# Tuning a nanobody against a HEAT repeat protein

Target, a HEAT repeat domain-containing protein from Pseudomonadota: MSGLYEKAEFALRANDSAAFWAALAGVDAHMTAPLLARLLLEDWHEEHEDIVFELGLIGENCATSAIAQAAQKNFEYLVRWGNLEEFQRKCAYALARIGSGDSKVALELMAQQFDTGVSKYAEEGLRHWAVPVKKRG

Starting nanobody, numbered sequentially along its chain: QVQLQESGGGLVQAGGSLRLSCAASGFTFPIYEMGWYRQAPGKEREFVAAIYWSGVTDYADSVKGRFTISRDNAKNTVYLQMNSLKPEDTAVYYCAASRIRFGVEEFYWGQGTQVTVSS

Computed backbone of the complex, before any changes:
């Protein structure tokens, strides 16, 4: 384990997202996907929408399982601010943007759920497969 | 306290080049979409370029192929390389940081740097 990944692991155990991002600042984004996927599943921060969006842009399949799991979580601050469904939509679009066989299977499984938010956005993600980066208008 | 400080503006002849810099502090720089906007006299502020943590970029059609945005996450700095400048590029250029937080888009703006392109 390199000193770089050791710093990221320490930041995760310390619940310190600023230190976590600082440890990754000089790293190729594709190499950061496994660590960002781990941070995505932590409930002690409020960066889930940012992380899932970036994981979709990075496009590494290793994040697929974490994104699918995150879509099922009821992160307290997202529920409190009434933004949980928008987060679920971002998860579905991130999976569609990754565009792998595994991410398609994850979307198909999510589409079978009897939860109107998650299943609706999974179906939307499958209709827009594979999603390009949205242009700024 | 979020702070964005632009530099590198100035006067240049048409066809010339300038490089703008934006030093950022007071926030977790990597998680913000960083961008450049510009405002010419009597016009609305308009989008120029944006860059994400991942390195993915977006450009206004009017600058594609001429301008290049980059970021150095270790230095908390964003750059705009402007080549083949035209008089219509004359504007105050603003660095911006944006993020969706609690379902609300947050924008932070620098004070701007003047770019003047003479014919």
């Amino acid at each position: 384990m390199s000193g770089l990944y050791e710093k990221a692991e320490f930041a995760l155990r310390a619940n310190d997202s600023a230190a976590f991002w600082a440890a990754l600042a000089g790293v190729d984004a594709h190499m950061t996907a496994p660590l960002l996927a781990r941070l995505l599943l932590e409930d002690w921060h409020e960066e889930h929408e940012d992380i899932v969006f970036e994981l979709g842009l990075i496009g590494e399949n290793c994040a697929t399982s974490a994104i699918a799991q995150a879509a099922q979580k009821n992160f307290e601050y997202l529920v409190r601010w009434g933004n949980l469904e928008e987060f679920q939509r971002k998860c579905a679009y991130a999976l569609a943007r990754i565009g792998s066989g595994d991410s398609k299977v994850a979307l198909e499984l999510m589409a079978q759920q009897f939860d109107t938010g998650v299943s609706k956005y999974a179906e939307e993600g499958l209709r827009h497969w594979a999603v390009p980066v949205k242009k700024r208008g | 306290q979020v702070q964005l400080q632009e530099s590198g503006g100035g006067l240049v002849q048409a066809g010339g080049s300038l490089r703008l810099s934006c030093a950022a502090s007071g926030f977790t720089f990597p998680i913000y979409e960083m961008g450049w906007y510009r405002q010419a006299p009597g016009k609305e502020r308009e989008f120029v370029a944006a860059i994400y943590w991942s390195g993915v970029t977006d450009y206004a059609d009017s600058v594609k192929g001429r301008f290049t945005i980059s970021r150095d996450n270790a230095k908390n700095t964003v750059y705009l390389q402007m080549n083949s400048l035209k008089p219509e590029d004359t504007a105050v250029y603003y660095c911006a940081a944006s993020r969706i937080r609690f379902g609300v888009e947050e924008f932070y703006w620098g004070q701007g740097t003047q770019v003047t392109v003479s014919s």

All structures and binding effects here are a model's predictions, not measurements.

## Candidate 1

Is the target predicted to be bound less tightly after the binder mutation p.Tyr52Ser?

Yes, less tightly. The binder's Tyr52, in CDR2, rests against target Phe53 and Leu57, whereas serine only grazes target Glu54 and Leu57. It is probably too small to cover this hydrophobic patch.

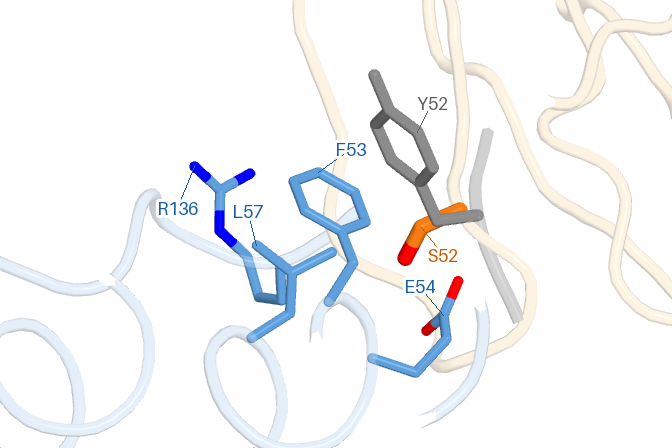
Binder p.Tyr52Ser, old side chain gray and new orange, with target Phe53, Glu54, Leu57 and Arg136 in blue. Here and below, any dashes link polar atoms that lie close in one sampled model; the description keeps to bonds found in a majority of the models.

## Candidate 2

Do p.Arg99Lys and p.Gly103Pro, both in CDR3, improve predicted binding?

No, they are roughly neutral and are not kept. Lysine preserves the salt bridge to target Asp50 and adds one to Glu47, but loses a hydrogen bond to the Glu46 backbone. Proline, like glycine, hardly reaches the target. Binder Phe102 trades packing on target Tyr77 and Trp81 for a backbone hydrogen bond to Asn83, so gains and losses may cancel.

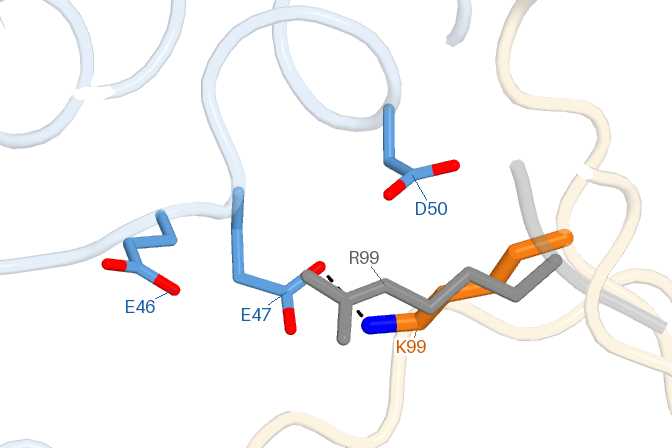
Binder p.Arg99Lys beside target Glu46, Glu47 and Asp50.

## Candidate 3

What is the predicted effect of p.Trp53Phe on binding?

Positive, making this the best design so far. Both CDR2 rings contact target Trp21, Leu24, Thr32 and Glu54, with the same backbone hydrogen bond to Glu54. The contacts do not explain the gain, though the smaller ring may fit more comfortably.

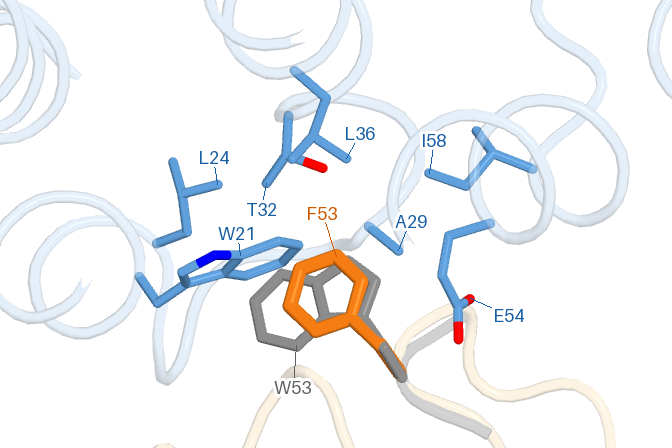
Binder p.Trp53Phe among target Trp21, Leu24, Thr32 and Glu54.

## Candidate 4

Which way does predicted affinity move when p.Phe102Gly and p.Val104Arg are added?

Upward, and both are carried forward. Binder position 102 gives up packing on target Tyr77 and Trp81 for a backbone hydrogen bond to Glu49. Binder Arg104, replacing a valine with no stable contact, now lies against target Trp81, as does binder Arg101. Arginine suits an aromatic face in acidic surroundings, but neither mutation can be credited alone.

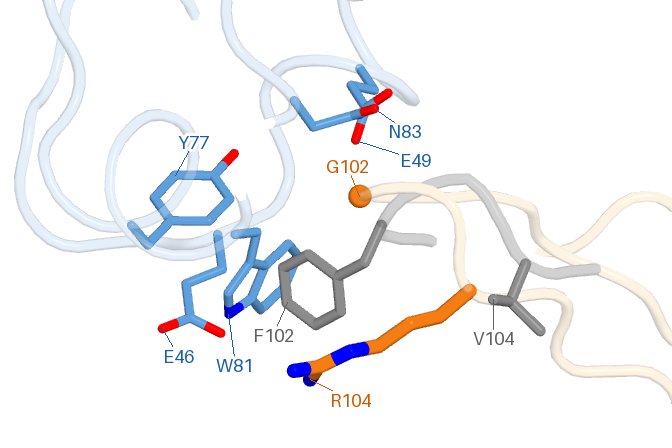
Binder p.Phe102Gly and p.Val104Arg near target Glu49, Tyr77 and Trp81.

## Candidate 5

Is the target expected to be held less tightly after p.Ile31Leu and p.Thr57Ala?

No, more tightly, and both join the best design so far. In CDR1, Leu31 keeps isoleucine's contacts with target Trp21 and Glu47 and also reaches Asp50. In CDR2, Ala57 meets target Arg136, where threonine had no lasting contact. Either gain might outweigh the loss of binder Arg99's hydrogen bond to the target Glu46 backbone.

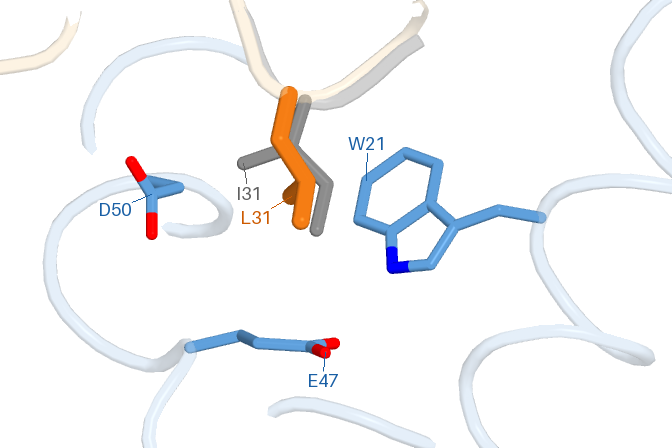
Binder p.Ile31Leu beside target Trp21, Glu47 and Asp50.

## Candidate 6

Does p.Phe107Tyr improve modelled binding?

No, it is roughly neutral, and phenylalanine stays. Neither ring at this CDR3 position consistently touches the target, so the added hydroxyl presumably has little to offer.

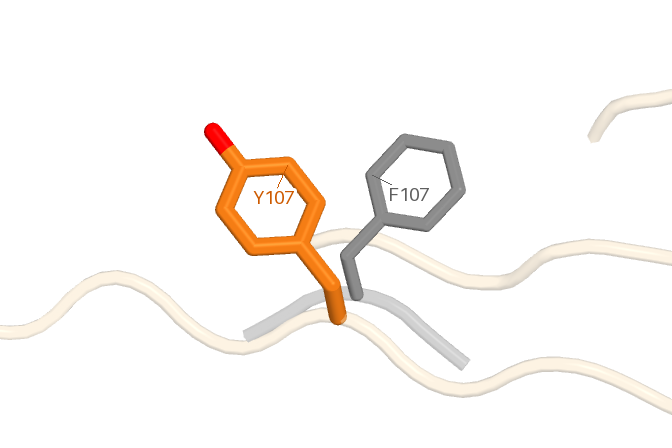
Binder p.Phe107Tyr, with no target residue close enough to draw.

## Candidate 7

What is the computed effect of p.Phe53Leu with p.Arg99Glu on binding?

Strongly negative. Previously, binder Phe53 nestled against target Trp21, Leu24 and Glu54, and binder Arg99 paired with target Asp50. The variant cannot be placed reliably, so its contacts are unknown. Removing the ring and putting a negative charge near that aspartate could both hurt.

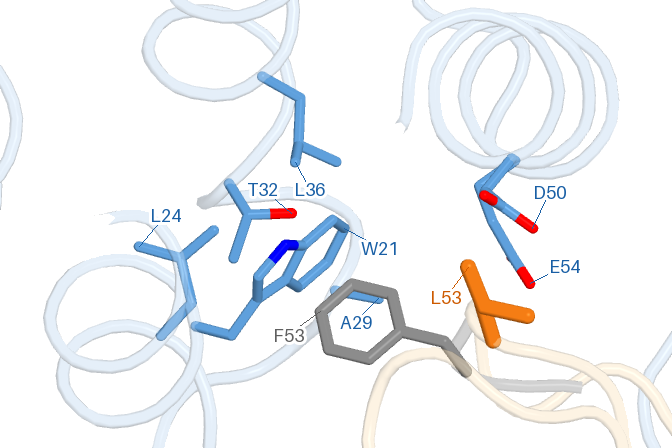
Binder p.Phe53Leu laid onto the earlier pose, near target Trp21, Leu24 and Glu54.

## Candidate 8

Where does predicted affinity go with p.Leu31Tyr and p.Arg104Glu?

Sharply downward. Tyrosine hydrogen-bonds to target Glu47 but loses Asp50, and binder Thr28 leaves target Trp21. Glutamate gives up arginine's contact with target Trp81. New contacts with target Val133, Lys134 and Arg136 apparently cannot compensate.

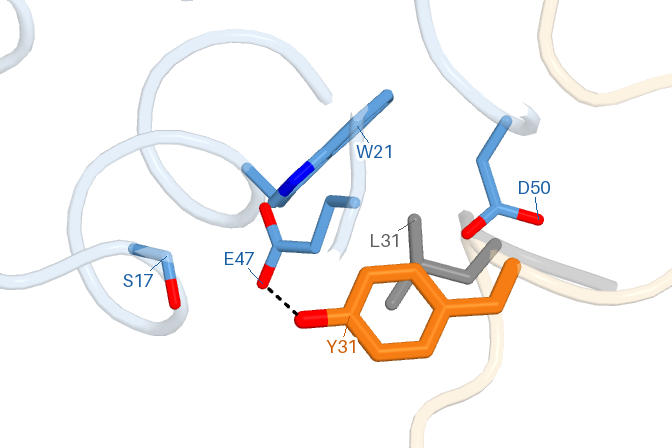
Binder p.Leu31Tyr with target Ser17, Trp21, Glu47 and Asp50.

## Candidate 9

Is binding predicted to loosen after p.Leu31Phe and p.Ala57Ser?

Yes, greatly. Phenylalanine touches the same target residues as leucine, yet binder Thr28 loses target Trp21, perhaps because the ring crowds CDR1. Serine drops alanine's contact with target Arg136. A new salt bridge from binder Arg101 to target Glu46 does not rescue the pair.

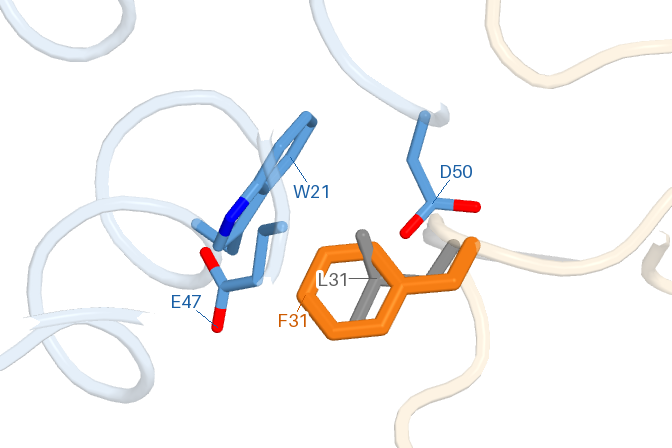
Binder p.Leu31Phe beside target Trp21, Glu47 and Asp50.

## Candidate 10

Does p.Arg99Asn improve predicted binding?

No, it makes it far worse. Short, neutral asparagine only brushes target Asp50, losing the salt bridge, and binder Arg101 comes off target Trp81. Although contacts appear near the target's C-terminus, this lone mutation suggests that a long, positive side chain matters here.

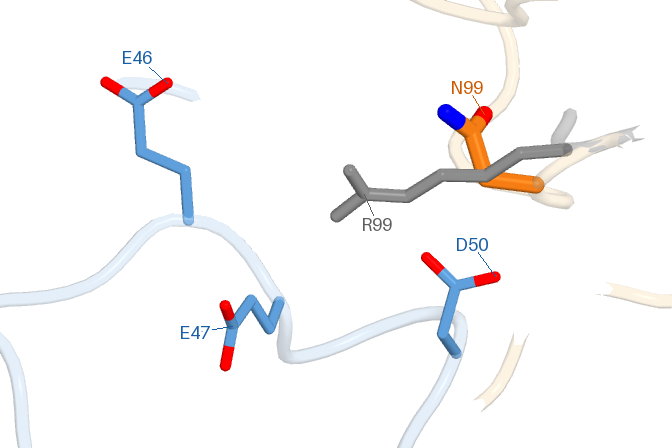
Binder p.Arg99Asn near target Glu46, Glu47 and Asp50.

## Candidate 11

What is the modelled effect of p.Leu31Tyr with p.Gly102His on binding?

Strongly negative. Tyrosine hydrogen-bonds to target Ser17 and Glu47 but leaves Asp50. Histidine packs against target Trp81, without glycine's backbone bond to Glu49. The binder shifts, its Thr28 and Arg101 losing contacts, which suggests that one or both replacements are too bulky.

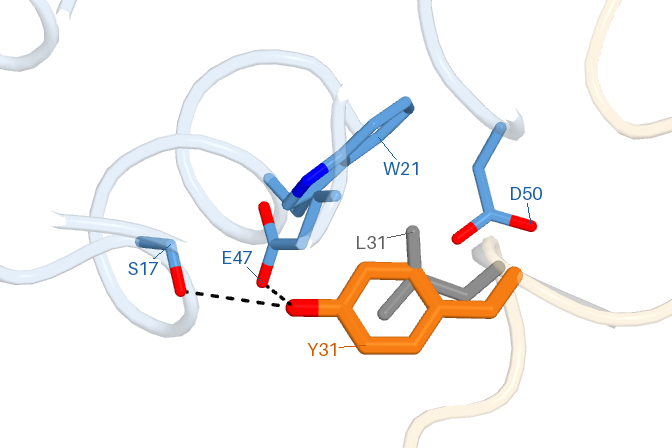
Binder p.Leu31Tyr among target Ser17, Trp21, Glu47 and Asp50.

## Candidate 12

Which way does computed affinity move with p.Phe53Arg and p.Ser54Trp?

Steeply downward. These CDR2 mutations remove the ring lying against target Trp21 and Leu24 and the hydroxyl bonded to target Glu54. No dependable pose emerges, so a poor fit of charge and bulk is only a plausible explanation.

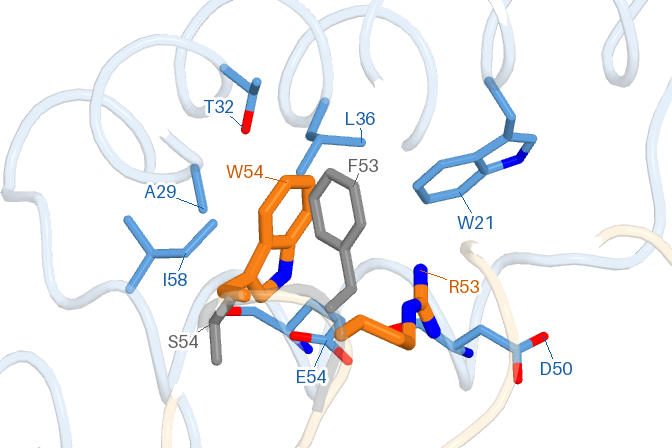
Binder p.Phe53Arg and p.Ser54Trp laid onto the earlier pose, near target Trp21, Thr32 and Glu54.

## Candidate 13

Is the target predicted to be bound less tightly after p.Leu31Thr and p.Phe53Leu?

Yes, much less tightly. Threonine keeps target Trp21 but loses Glu47 and Asp50, while binder Leu53 no longer reaches target Leu24. The binder shifts, and its Arg101 replaces Arg99 in the salt bridge to target Asp50. The smaller side chains may underfill the interface.

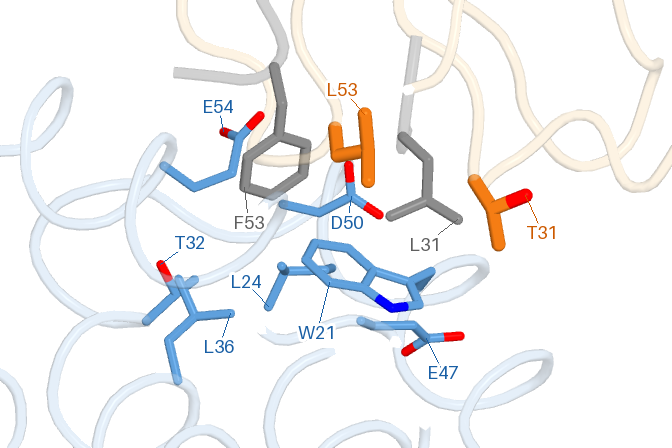
Binder p.Leu31Thr and p.Phe53Leu with target Trp21, Leu24, Glu47 and Asp50.

## Candidate 14

Do p.Phe53Tyr and p.Ser54Phe improve expected binding?

No, they make it far worse. Tyrosine adds a polar group to the ring that lay against target Trp21 and Leu24, and phenylalanine cannot reproduce serine's side-chain hydrogen bond to target Glu54. Either could be costly, but the pose is too uncertain to supply new contacts.

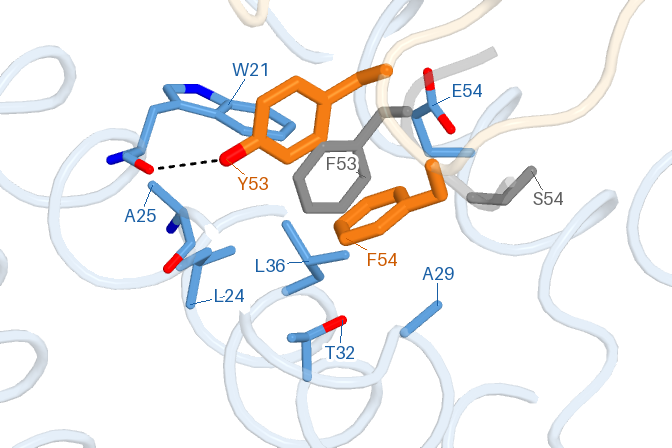
Binder p.Phe53Tyr and p.Ser54Phe with target Trp21, Leu24 and Glu54.

## Candidate 15

What is the predicted effect of p.Tyr52Ile with p.Arg104Met on binding?

Strongly negative. Isoleucine retains target Phe53 and Leu57 and adds Glu54, and binder Ser54 gains packing too. However, methionine loses target Trp81, and binder Thr28 loses target Trp21. Those losses may dominate, though the mutations' effects cannot be separated.

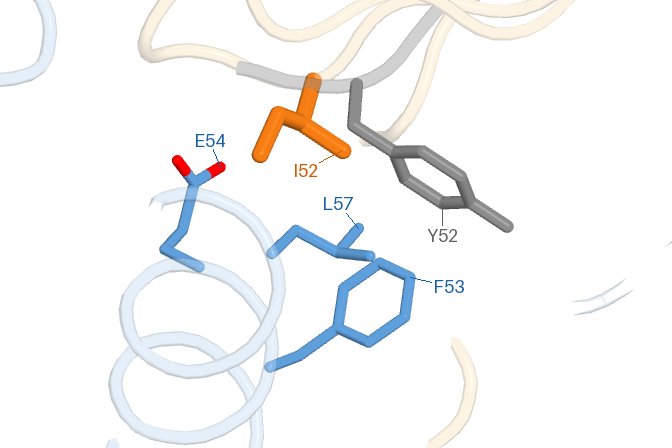
Binder p.Tyr52Ile beside target Phe53, Glu54 and Leu57.

## Candidate 16

In which direction do p.Leu31Val and p.Tyr52His move modelled affinity?

Downward. The shorter valine keeps target Trp21 and Asp50 but misses Glu47. Histidine still meets target Phe53 and Leu57, although its smaller, more polar ring may suit them less than tyrosine does.

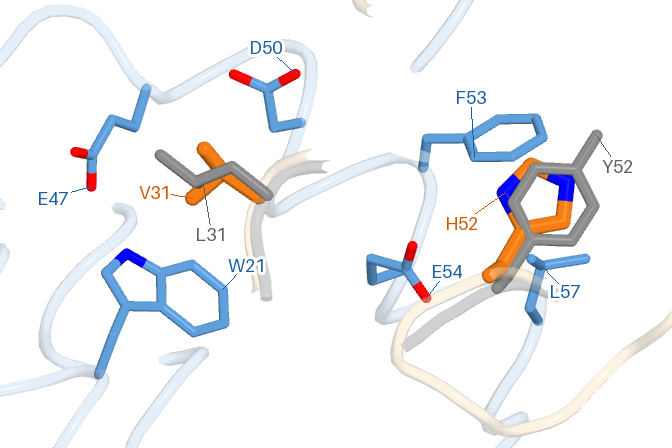
Binder p.Leu31Val and p.Tyr52His with target Trp21, Glu47, Phe53 and Leu57.

## Candidate 17

Is binding expected to weaken after p.Leu31Tyr and p.Ala57Leu?

Yes, greatly. Tyrosine keeps leucine's partners, reaches target Ile51 and hydrogen-bonds to Trp21. However, binder Leu57 loses target Arg136 and merely skims Lys135. Binder Ser54 loses a hydrogen bond to target Glu54, and framework Asn73 leaves target Ala25. The added bulk may unsettle neighbouring contacts.

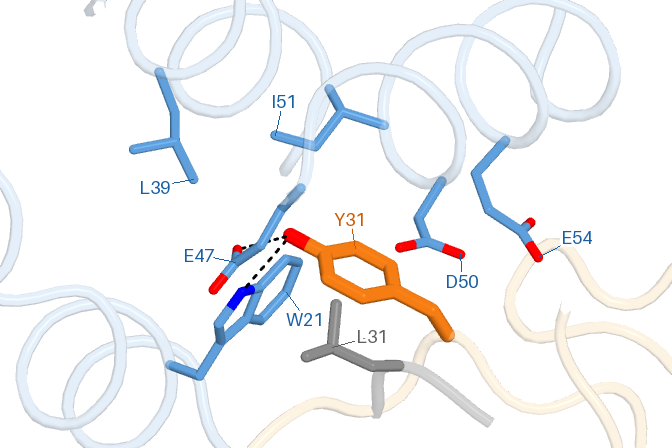
Binder p.Leu31Tyr among target Trp21, Glu47, Asp50 and Ile51.

## Candidate 18

Do p.Phe53Arg and p.Arg104Gly improve predicted binding?

No, they make it far worse. Binder Arg53 forms salt bridges with target Glu47, Asp50 and Glu54, but loses Leu24 and the backbone bond to Glu54. Glycine gives up target Trp81. The pose shifts, bringing binder Glu33 near the like-charged target Asp50. New salt bridges seem unable to offset these costs.

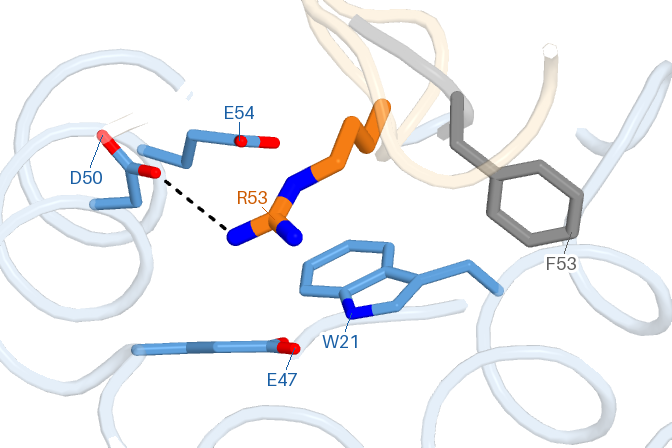
Binder p.Phe53Arg, with the old binder laid onto the new pose, near target Trp21, Glu47, Asp50 and Glu54.

## The resulting design

Candidate 5 is best overall, with far better predicted binding than the start and a confidently modelled interface. It carries p.Ile31Leu, p.Trp53Phe, p.Thr57Ala, p.Phe102Gly and p.Val104Arg.

Its sequence: QVQLQESGGGLVQAGGSLRLSCAASGFTFPLYEMGWYRQAPGKEREFVAAIYFSGVADYADSVKGRFTISRDNAKNTVYLQMNSLKPEDTAVYYCAASRIRGGREEFYWGQGTQVTVSS

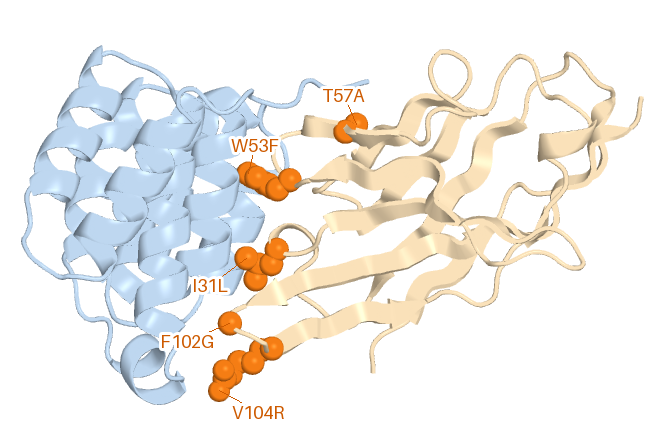
The final complex, target pale blue and binder pale orange, with side chains changed from the start as orange spheres.

## What this target wants

Around target Trp21, the predictions favor packing by binder Thr28, Pro30, a medium-sized aliphatic Leu31 and an aromatic Phe53, which outperforms tryptophan. Elsewhere in CDR2, they favor Tyr52's ring over target Phe53 and Leu57, a small Ser54 hydrogen-bonded to target Glu54, and a compact Ala57 against target Arg136.

In CDR3, they favor a long, positive residue at 99 for target Asp50, Gly102 with its backbone bonded to target Glu49, and arginines at 101 and 104 against target Trp81.

They disfavor serine at binder position 52 and asparagine at 99. Less certainly, because the evidence comes from paired mutations, they also disfavor aromatic or smaller residues at 31, nonaromatic residues at 53, bulk at 54 or 57, and loss of the arginine at 104.